# Substitutions in a minibinder against Arp2/3 complex subunit 5

A phenylalanine near the end of a helix, just ahead of a proline-containing loop, marks this site on actin-related protein 2/3 complex subunit 5 from Silurus. The binder was a helical miniprotein of 69 residues. All structures and binding effects here were computed and would need experiments to confirm them.

Target sequence: MTAFHVALKNPPIDSKNPAVKERAQALVLRVLTSFKSSDIEPAVKSLDKNGVDLLMKYIYRGFEKPSDNSSAILLQWHEKAFAVGGLGSIIRVLTARKSV

Starting binder: SLEADLRILAMPAVKRRNLDAANRGIDSNEREKARLRKQAGKKGVKDRLRDADRIIAIFNFFIAIVEAN

Predicted structure:
Amino acid sequence: MTAFHVALKNPPIDSKNPAVKERAQALVLRVLTSFKSSDIEPAVKSLDKNGVDLLMKYIYRGFEKPSDNSSAILLQWHEKAFAVGGLGSIIRVLTARKSV
Amino acid sequence: SLEADLRILAMPAVKRRNLDAANRGIDSNEREKARLRKQAGKKGVKDRLRDADRIIAIFNFFIAIVEAN
Repeated sequence: MTAFHVALKNPPIDSKNPAVKERAQALVLRVLTSFKSSDIEPAVKSLDKNGVDLLMKYIYRGFEKPSDNSSAILLQWHEKAFAVGGLGSIIRVLTARKSV
Repeated sequence: SLEADLRILAMPAVKRRNLDAANRGIDSNEREKARLRKQAGKKGVKDRLRDADRIIAIFNFFIAIVEAN
């Protein structure tokens, strides 16, 4: 839980360095993978709206890179994140000018 | 609000950008499926093919929403 909130606290949205963004993505993915399936929903519900939007940004970044072999865990997180953030969270992720 | 988000989505430039992003996601996963099919018989390939199809379905669902608005 603490690592989860820390990983989402300072996203590299303003960074121009791709390596920084990749390190942040890798860290978030490791944290997401560490959760049991039964713990995903409580973790998502612990987030505020900005946190859900940020989580969804990382999920969609991972969907666009399926060769990382993380699709199964990202799909589980997407289900719970969508239940909380709804269609609006997807719209905001895909329309955002600044990315993770 | 969802209503405000849908108004932004209805703007032609935003709609085009969203459709482009969703299609990129579909294309990436179609390429992953092609790679996986070359590895037929290896462990986990069926599950990874299924997961790629589920991600494609998510992007297609979003495209349907964009096109309905």

At the start, binder helix 1 lay against target Leu87, Ile91 and Arg92. Helix 2 ran from target Thr95 to Pro66, and helix 3 covered target Tyr60, Phe63 and Leu75. Each trial was built on and compared with the reference, the best design up to that point. Substitutions always refer to the binder.

## Arg24Asn/Gly25Thr

Arg24Asn/Gly25Thr was predicted to favor binding and became the reference. Gly25, in helix 2, had only grazed target Glu64, whereas threonine rested against both Phe63 and Glu64. Position 24 made no lasting contact in either form. Helix 1 gained contact with target Leu94 and Thr95 but gave up its salt bridge to Arg92. Filling space beside the phenylalanine plausibly helped, although neither substitution was tested alone.

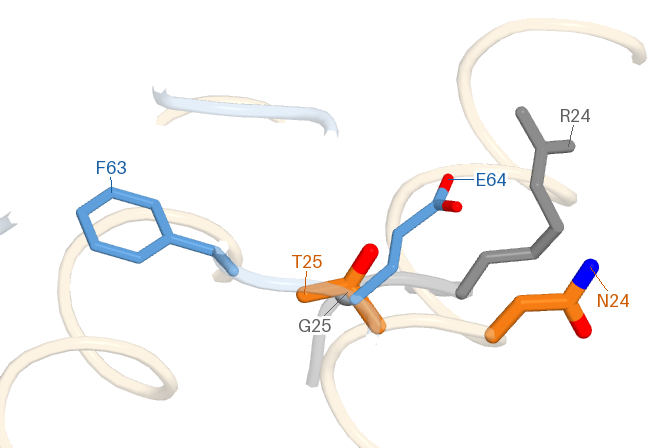
Gly25Thr and Arg24Asn near target Phe63 and Glu64, with old side chains gray, new ones orange and target residues blue. Only one of the repeated predictions is pictured each time, with dashes for its possible hydrogen bonds; the description keeps to bonds found in a majority of the models.

## Asp5Tyr/Glu32Tyr/Phe62Ile

With Asp5Tyr/Glu32Tyr/Phe62Ile, the binder held the target more firmly in the model, and all three were carried forward. Tyr5 lay against target Ile91 and Arg92, which aspartate had only brushed. Tyr32 kept the contact with target Pro66, extended it to Ser67, and hydrogen-bonded to the loop backbone and Asp68. In helix 3, Ile62 retained target Tyr60 and exchanged Ile90 for Leu94. The credit could not be divided among them.

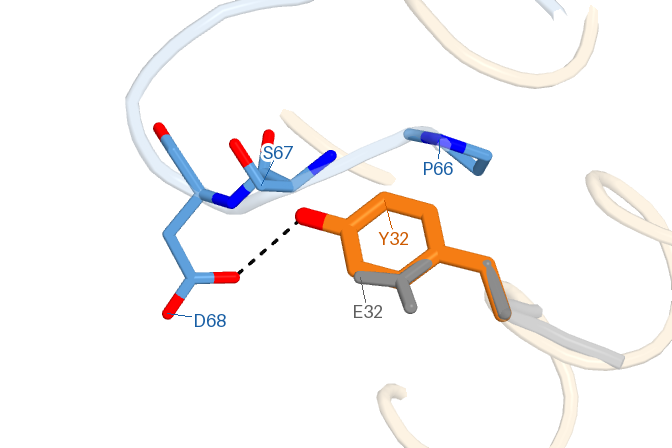
Glu32Tyr beside target Pro66, Ser67 and Asp68.

## Asn29Leu

Given Asn29Leu, the binder was expected to bind far less strongly, and no reliable complex emerged. Asn29, in helix 2, had hydrogen-bonded to the backbone of target Phe63 while touching Pro66. Leucine is similar in size but has no polar side-chain atoms, which suggested that the bond mattered.

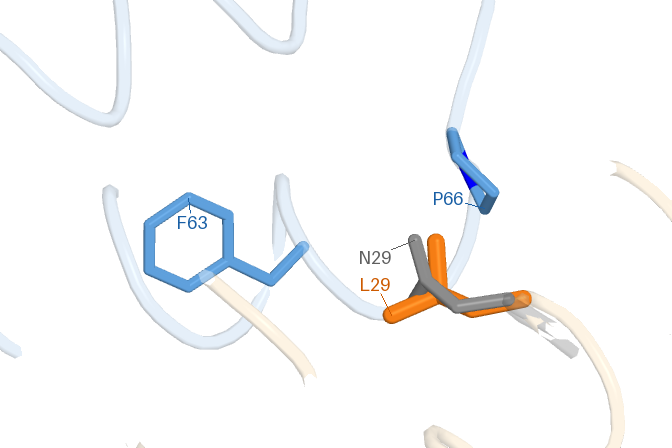
Asn29Leu, laid onto the earlier pose, with target Phe63 and Pro66.

## Leu6Val/Ser28Tyr/Ile58Gly

In the Leu6Val/Ser28Tyr/Ile58Gly variant, predicted recognition was far poorer than in the reference, with no dependable pose. Leu6 had been marginal, but Ser28 had bonded to the backbone of target Glu64, and Ile58 had covered target Phe63 and His78. Tyrosine may have crowded the serine's position, while glycine removed a hydrophobic side chain and could have weakened helix 3.

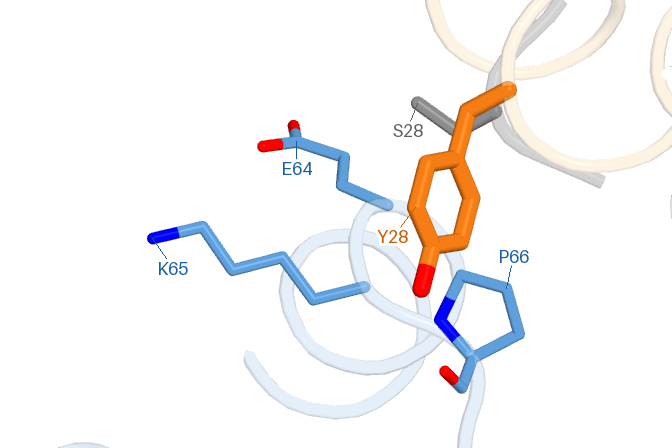
Ser28Tyr, laid onto the earlier pose, with target Glu64, Lys65 and Pro66.

## Asp51Arg/Ile62Phe

Benchmarked against the reference, Asp51Arg/Ile62Phe ranked lower for predicted binding. Arginine touched target Ala72 and Leu75 just as aspartate had, so the contacts revealed no cost of reversing the charge. The restored Phe62 traded target Leu94 back for Ile90. This was consistent with a preference for isoleucine but did not establish one.

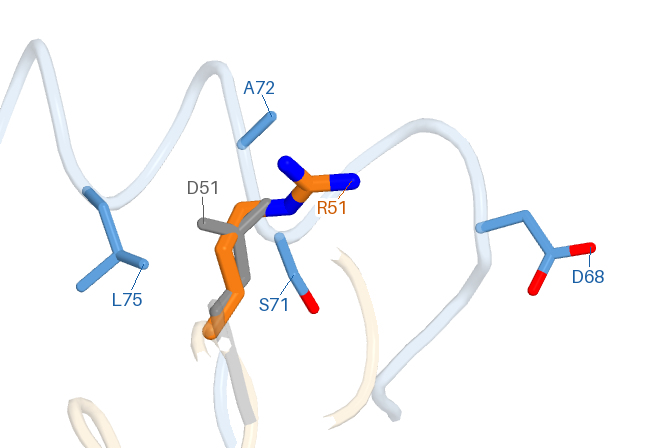
Asp51Arg with target Asp68, Ser71, Ala72 and Leu75.

## Tyr32Arg/Asp51Leu/Phe61Met

Tyr32Arg/Asp51Leu/Phe61Met sharply reduced computed binding. Arg32 formed a salt bridge with target Asp68 and bonded to the Pro66 backbone, but lost tyrosine's backbone bonds to Ser67 and Asp68. Leu51 kept the existing contacts, while Met61 left target Leu87 and only skimmed Ile90. The new charge pair evidently did not offset the other changes.

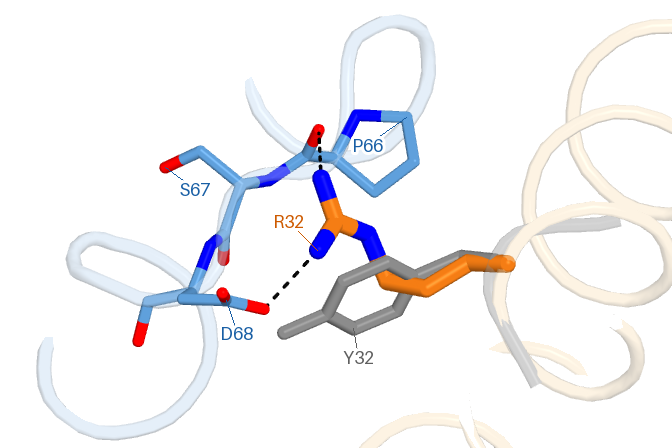
Tyr32Arg beside target Pro66, Ser67 and Asp68.

## Tyr32Leu/Ile55Tyr

Tyr32Leu/Ile55Tyr strongly disfavored binding in the prediction and left the binder's placement uncertain. Leucine could not supply Tyr32's hydrogen bonds to the target loop. Ile55, in helix 3, had nestled among target Phe63, Ser71 and Leu75, where tyrosine may have been too bulky.

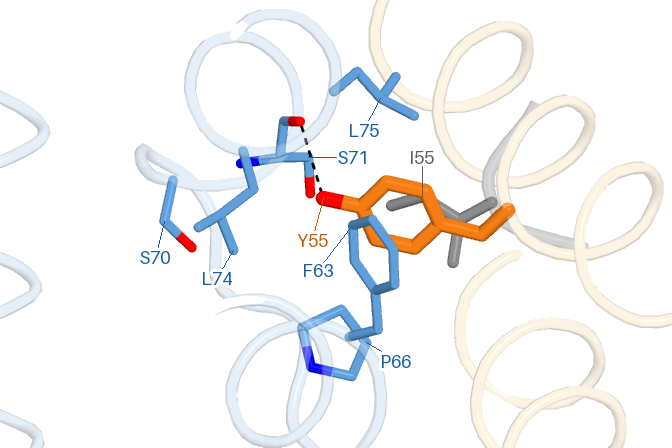
Ile55Tyr among target Phe63, Pro66, Ser71 and Leu75.

## Ile8Gln/Ile55Met/Ile58Val

With Ile8Gln/Ile55Met/Ile58Val, the modelled hold on the target was much weaker. Gln8 still met target Thr95, and Met55 kept isoleucine's neighbors. The shorter Val58 retained target His78 but no longer reached Phe63, and binder Tyr5 slipped off target Ile91. Thinner cover over Phe63 was one possible cause.

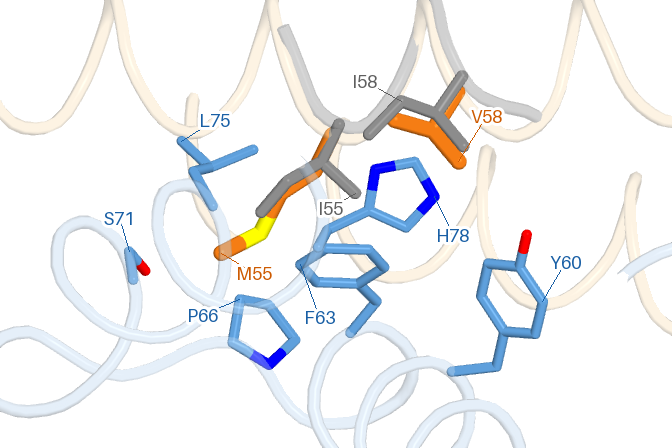
Ile55Met and Ile58Val with target Phe63, Ser71, Leu75 and His78.

## Tyr5Lys/Arg48Gln/Phe61Tyr

Carrying Tyr5Lys/Arg48Gln/Phe61Tyr, the binder was expected to bind about as strongly, and the reference stayed. Lys5 made only glancing contact with target Ile91 and Thr95, Gln48 lost the salt bridge to target Asp68, and Tyr61 loosened the contact with target Leu87. Binder Leu2 and Ile65 picked up target Ile91 and Leu87, respectively, perhaps compensating.

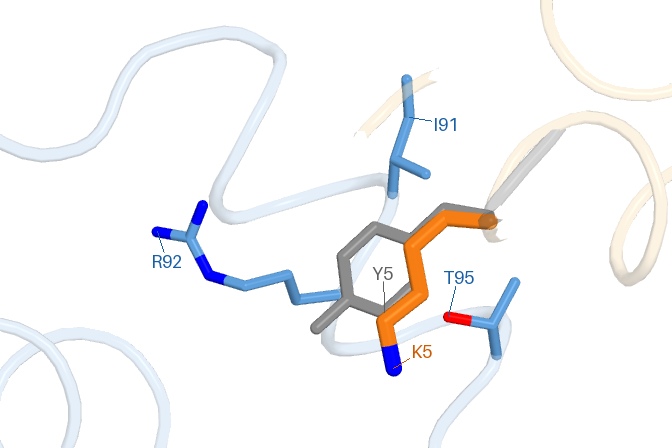
Tyr5Lys near target Ile91, Arg92 and Thr95.

## Tyr32Ile

In the Tyr32Ile variant, computed recognition was poorer than in the reference. Isoleucine kept target Pro66 but lost Ser67 and the hydrogen bonds to the loop, though binder Arg48 gained a bond to target Asn69. This lone substitution suggested that the loop favored tyrosine's reach and hydroxyl over hydrophobic contact alone.

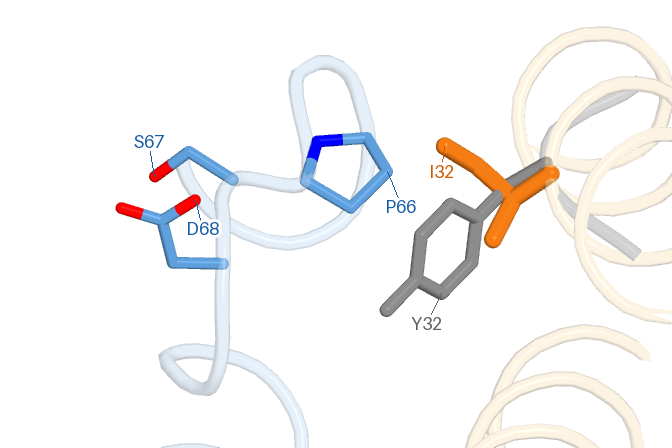
Tyr32Ile beside target Pro66, Ser67 and Asp68.

## Pro12Ser/Ser28Ala/Arg48Lys

Against the reference, Pro12Ser/Ser28Ala/Arg48Lys ranked far lower for predicted binding. Lys48 preserved the salt bridge to target Asp68, but Ala28 lacked the hydroxyl that had bonded to the target's Glu64 backbone. Position 12 had no stable target contact either way, yet binder Tyr5 and Ile8 lost their hold. Either the missing bond or a shift of helix 1 after removing the proline could have contributed.

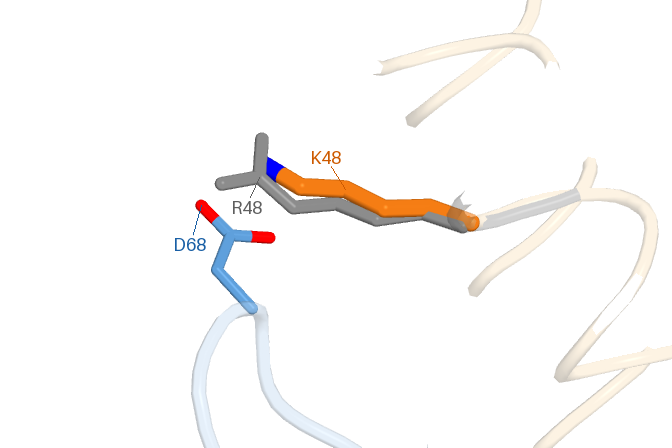
Arg48Lys opposite target Asp68.

## Thr25Phe

Thr25Phe cut modelled binding substantially. The ring kept target Phe63 and Glu64 and added Tyr60, but binder Ile8 and Leu9 lost their contacts in the target's Leu94–Thr95 region. A large side chain here may have levered helix 1 away, so that a local gain cost contact elsewhere.

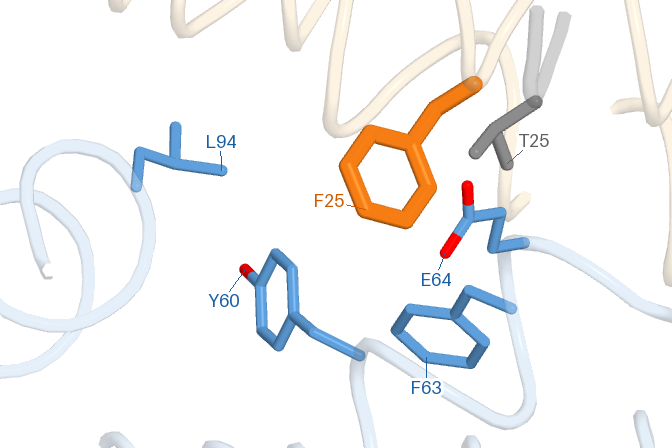
Thr25Phe among target Tyr60, Phe63, Glu64 and Leu94.

## Arg48Met/Phe59Ile/Ile62Leu

Arg48Met/Phe59Ile/Ile62Leu, all in helix 3, was predicted to disfavor binding heavily and yielded no trustworthy pose. Phe59 had lain against target Tyr60 and Phe63, and Ile62 against Tyr60 and Leu94. Methionine also removed the charge facing target Asp68. Since the Arg48Gln variant had tolerated that loss, the reshaped hydrophobic pair seemed the likelier cause.

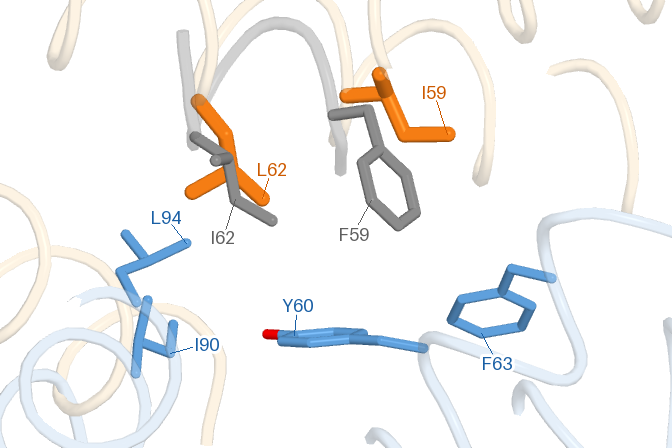
Phe59Ile and Ile62Leu, laid onto the earlier pose, with target Tyr60, Phe63, Ile90 and Leu94.

## Thr25Trp/Leu36Lys

With Thr25Trp/Leu36Lys, the computed grip was far weaker and the binding arrangement was unresolved. Leu36 had only skirted target Asp68, whereas Thr25 had sat directly against target Phe63 and Glu64. Together with Thr25Phe, this pointed to limited room at position 25, although Lys36 could not be excluded.

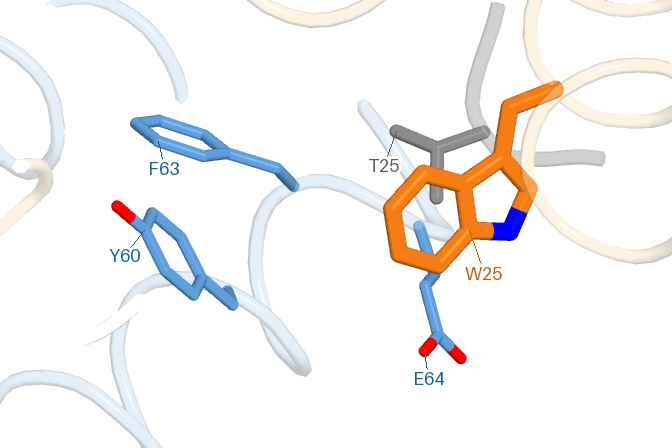
Thr25Trp, laid onto the earlier pose, with target Tyr60, Phe63 and Glu64.

## Tyr5Trp/Leu9Arg/Ile58Phe

After Tyr5Trp/Leu9Arg/Ile58Phe, the binder was expected to bind much less strongly. Trp5 kept tyrosine's partners. Arg9 hydrogen-bonded to target Thr95 but traded Leu94 for Ile91, and Phe58 left target Phe63 for Tyr60 and Ile90 while retaining His78. Binder Arg17 and Asn18 also lost their bonds to the target's Leu94 backbone. The larger side chains may have unseated this end of the interface.

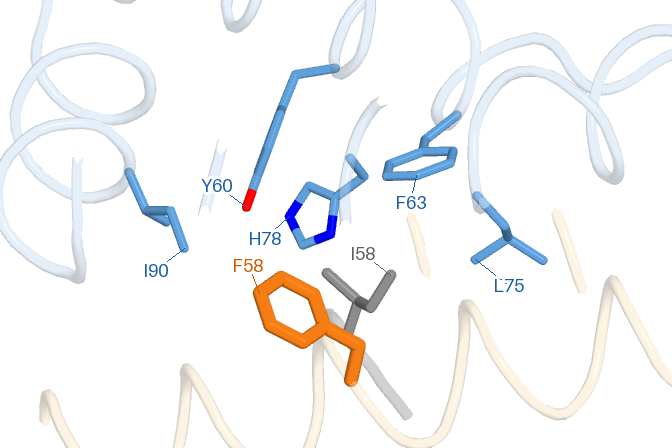
Ile58Phe among target Tyr60, Phe63, Leu75, His78 and Ile90.

## Ala21Trp

In the Ala21Trp variant, predicted recognition improved, and it became the reference. Alanine, in helix 2, had made no consistent contact. Tryptophan spanned target Tyr60 and Leu94 and hydrogen-bonded to Glu64, while binder Thr25 gave up its Glu64 contact. The indole, a broad nonpolar ring with a hydrogen-bond donor, apparently suited this unfilled space.

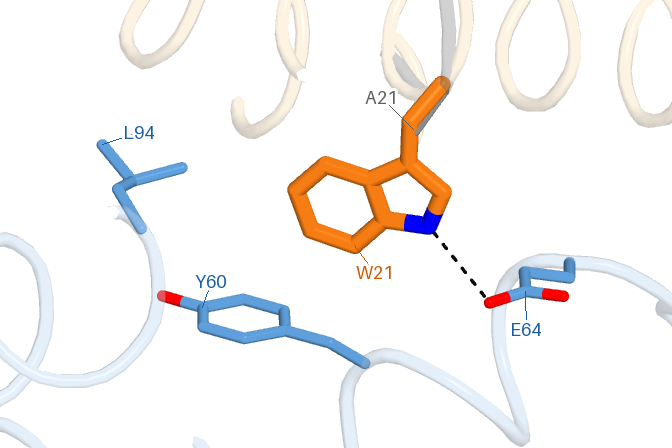
Ala21Trp with target Tyr60, Glu64 and Leu94.

## Ile8Glu

Compared with the new reference, Ile8Glu ranked about equally for predicted binding and was not kept. Glutamate, in helix 1, retained the contact with target Thr95 and added a salt bridge to Arg97. Water may have competed with this peripheral charge pair, leaving little net gain.

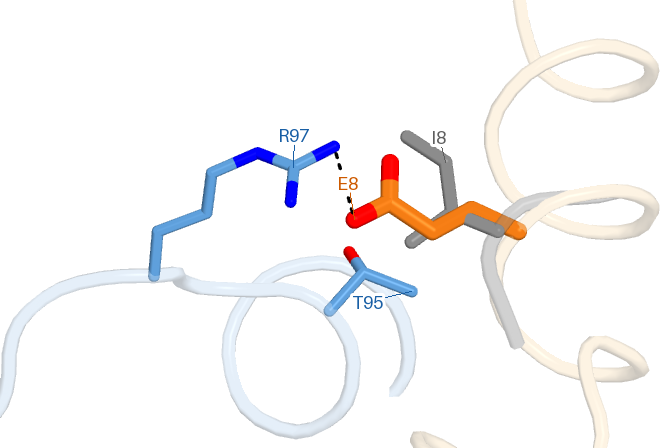
Ile8Glu near target Thr95 and Arg97.

## The resulting design and the target's preferences

The best design combined Asp5Tyr/Ala21Trp/Arg24Asn/Gly25Thr/Glu32Tyr/Phe62Ile. Its predicted binding was far better than that of the starting binder, and its interface was modelled with confidence.

Final binder: SLEAYLRILAMPAVKRRNLDWANNTIDSNERYKARLRKQAGKKGVKDRLRDADRIIAIFNFIIAIVEAN

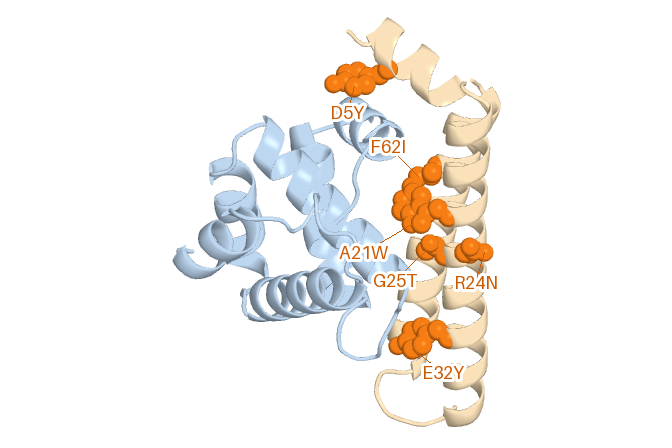
The final complex, with the target pale blue, the binder pale orange and side chains that differ from the start shown as orange spheres.

The predictions favored closely fitted hydrophobic side chains over target Tyr60, Phe63, Leu75 and Leu94. Binder Ile55, Ile58, Phe59 and Ile62 supplied these, although the evidence for each came from combined substitutions. On helix 2, the models preferred tryptophan at 21 and a small residue such as threonine at 25.

Along the target's Phe63–Asp68 stretch, they favored hydrogen bonds to the backbone from binder Asn29, Tyr32 and probably Ser28. Designs that kept binder Leu9, Arg17 and Asn18 engaged with target Leu94 also fared better than variants that disturbed them. Binder positions 5, 8, 48 and 61 appeared more tolerant, and added salt bridges brought no evident benefit.

The changes to avoid, on these predictions, were aromatic bulk at binder position 25, aliphatic replacements at 29 or 32, and combinations that pulled position 58 away from target Phe63.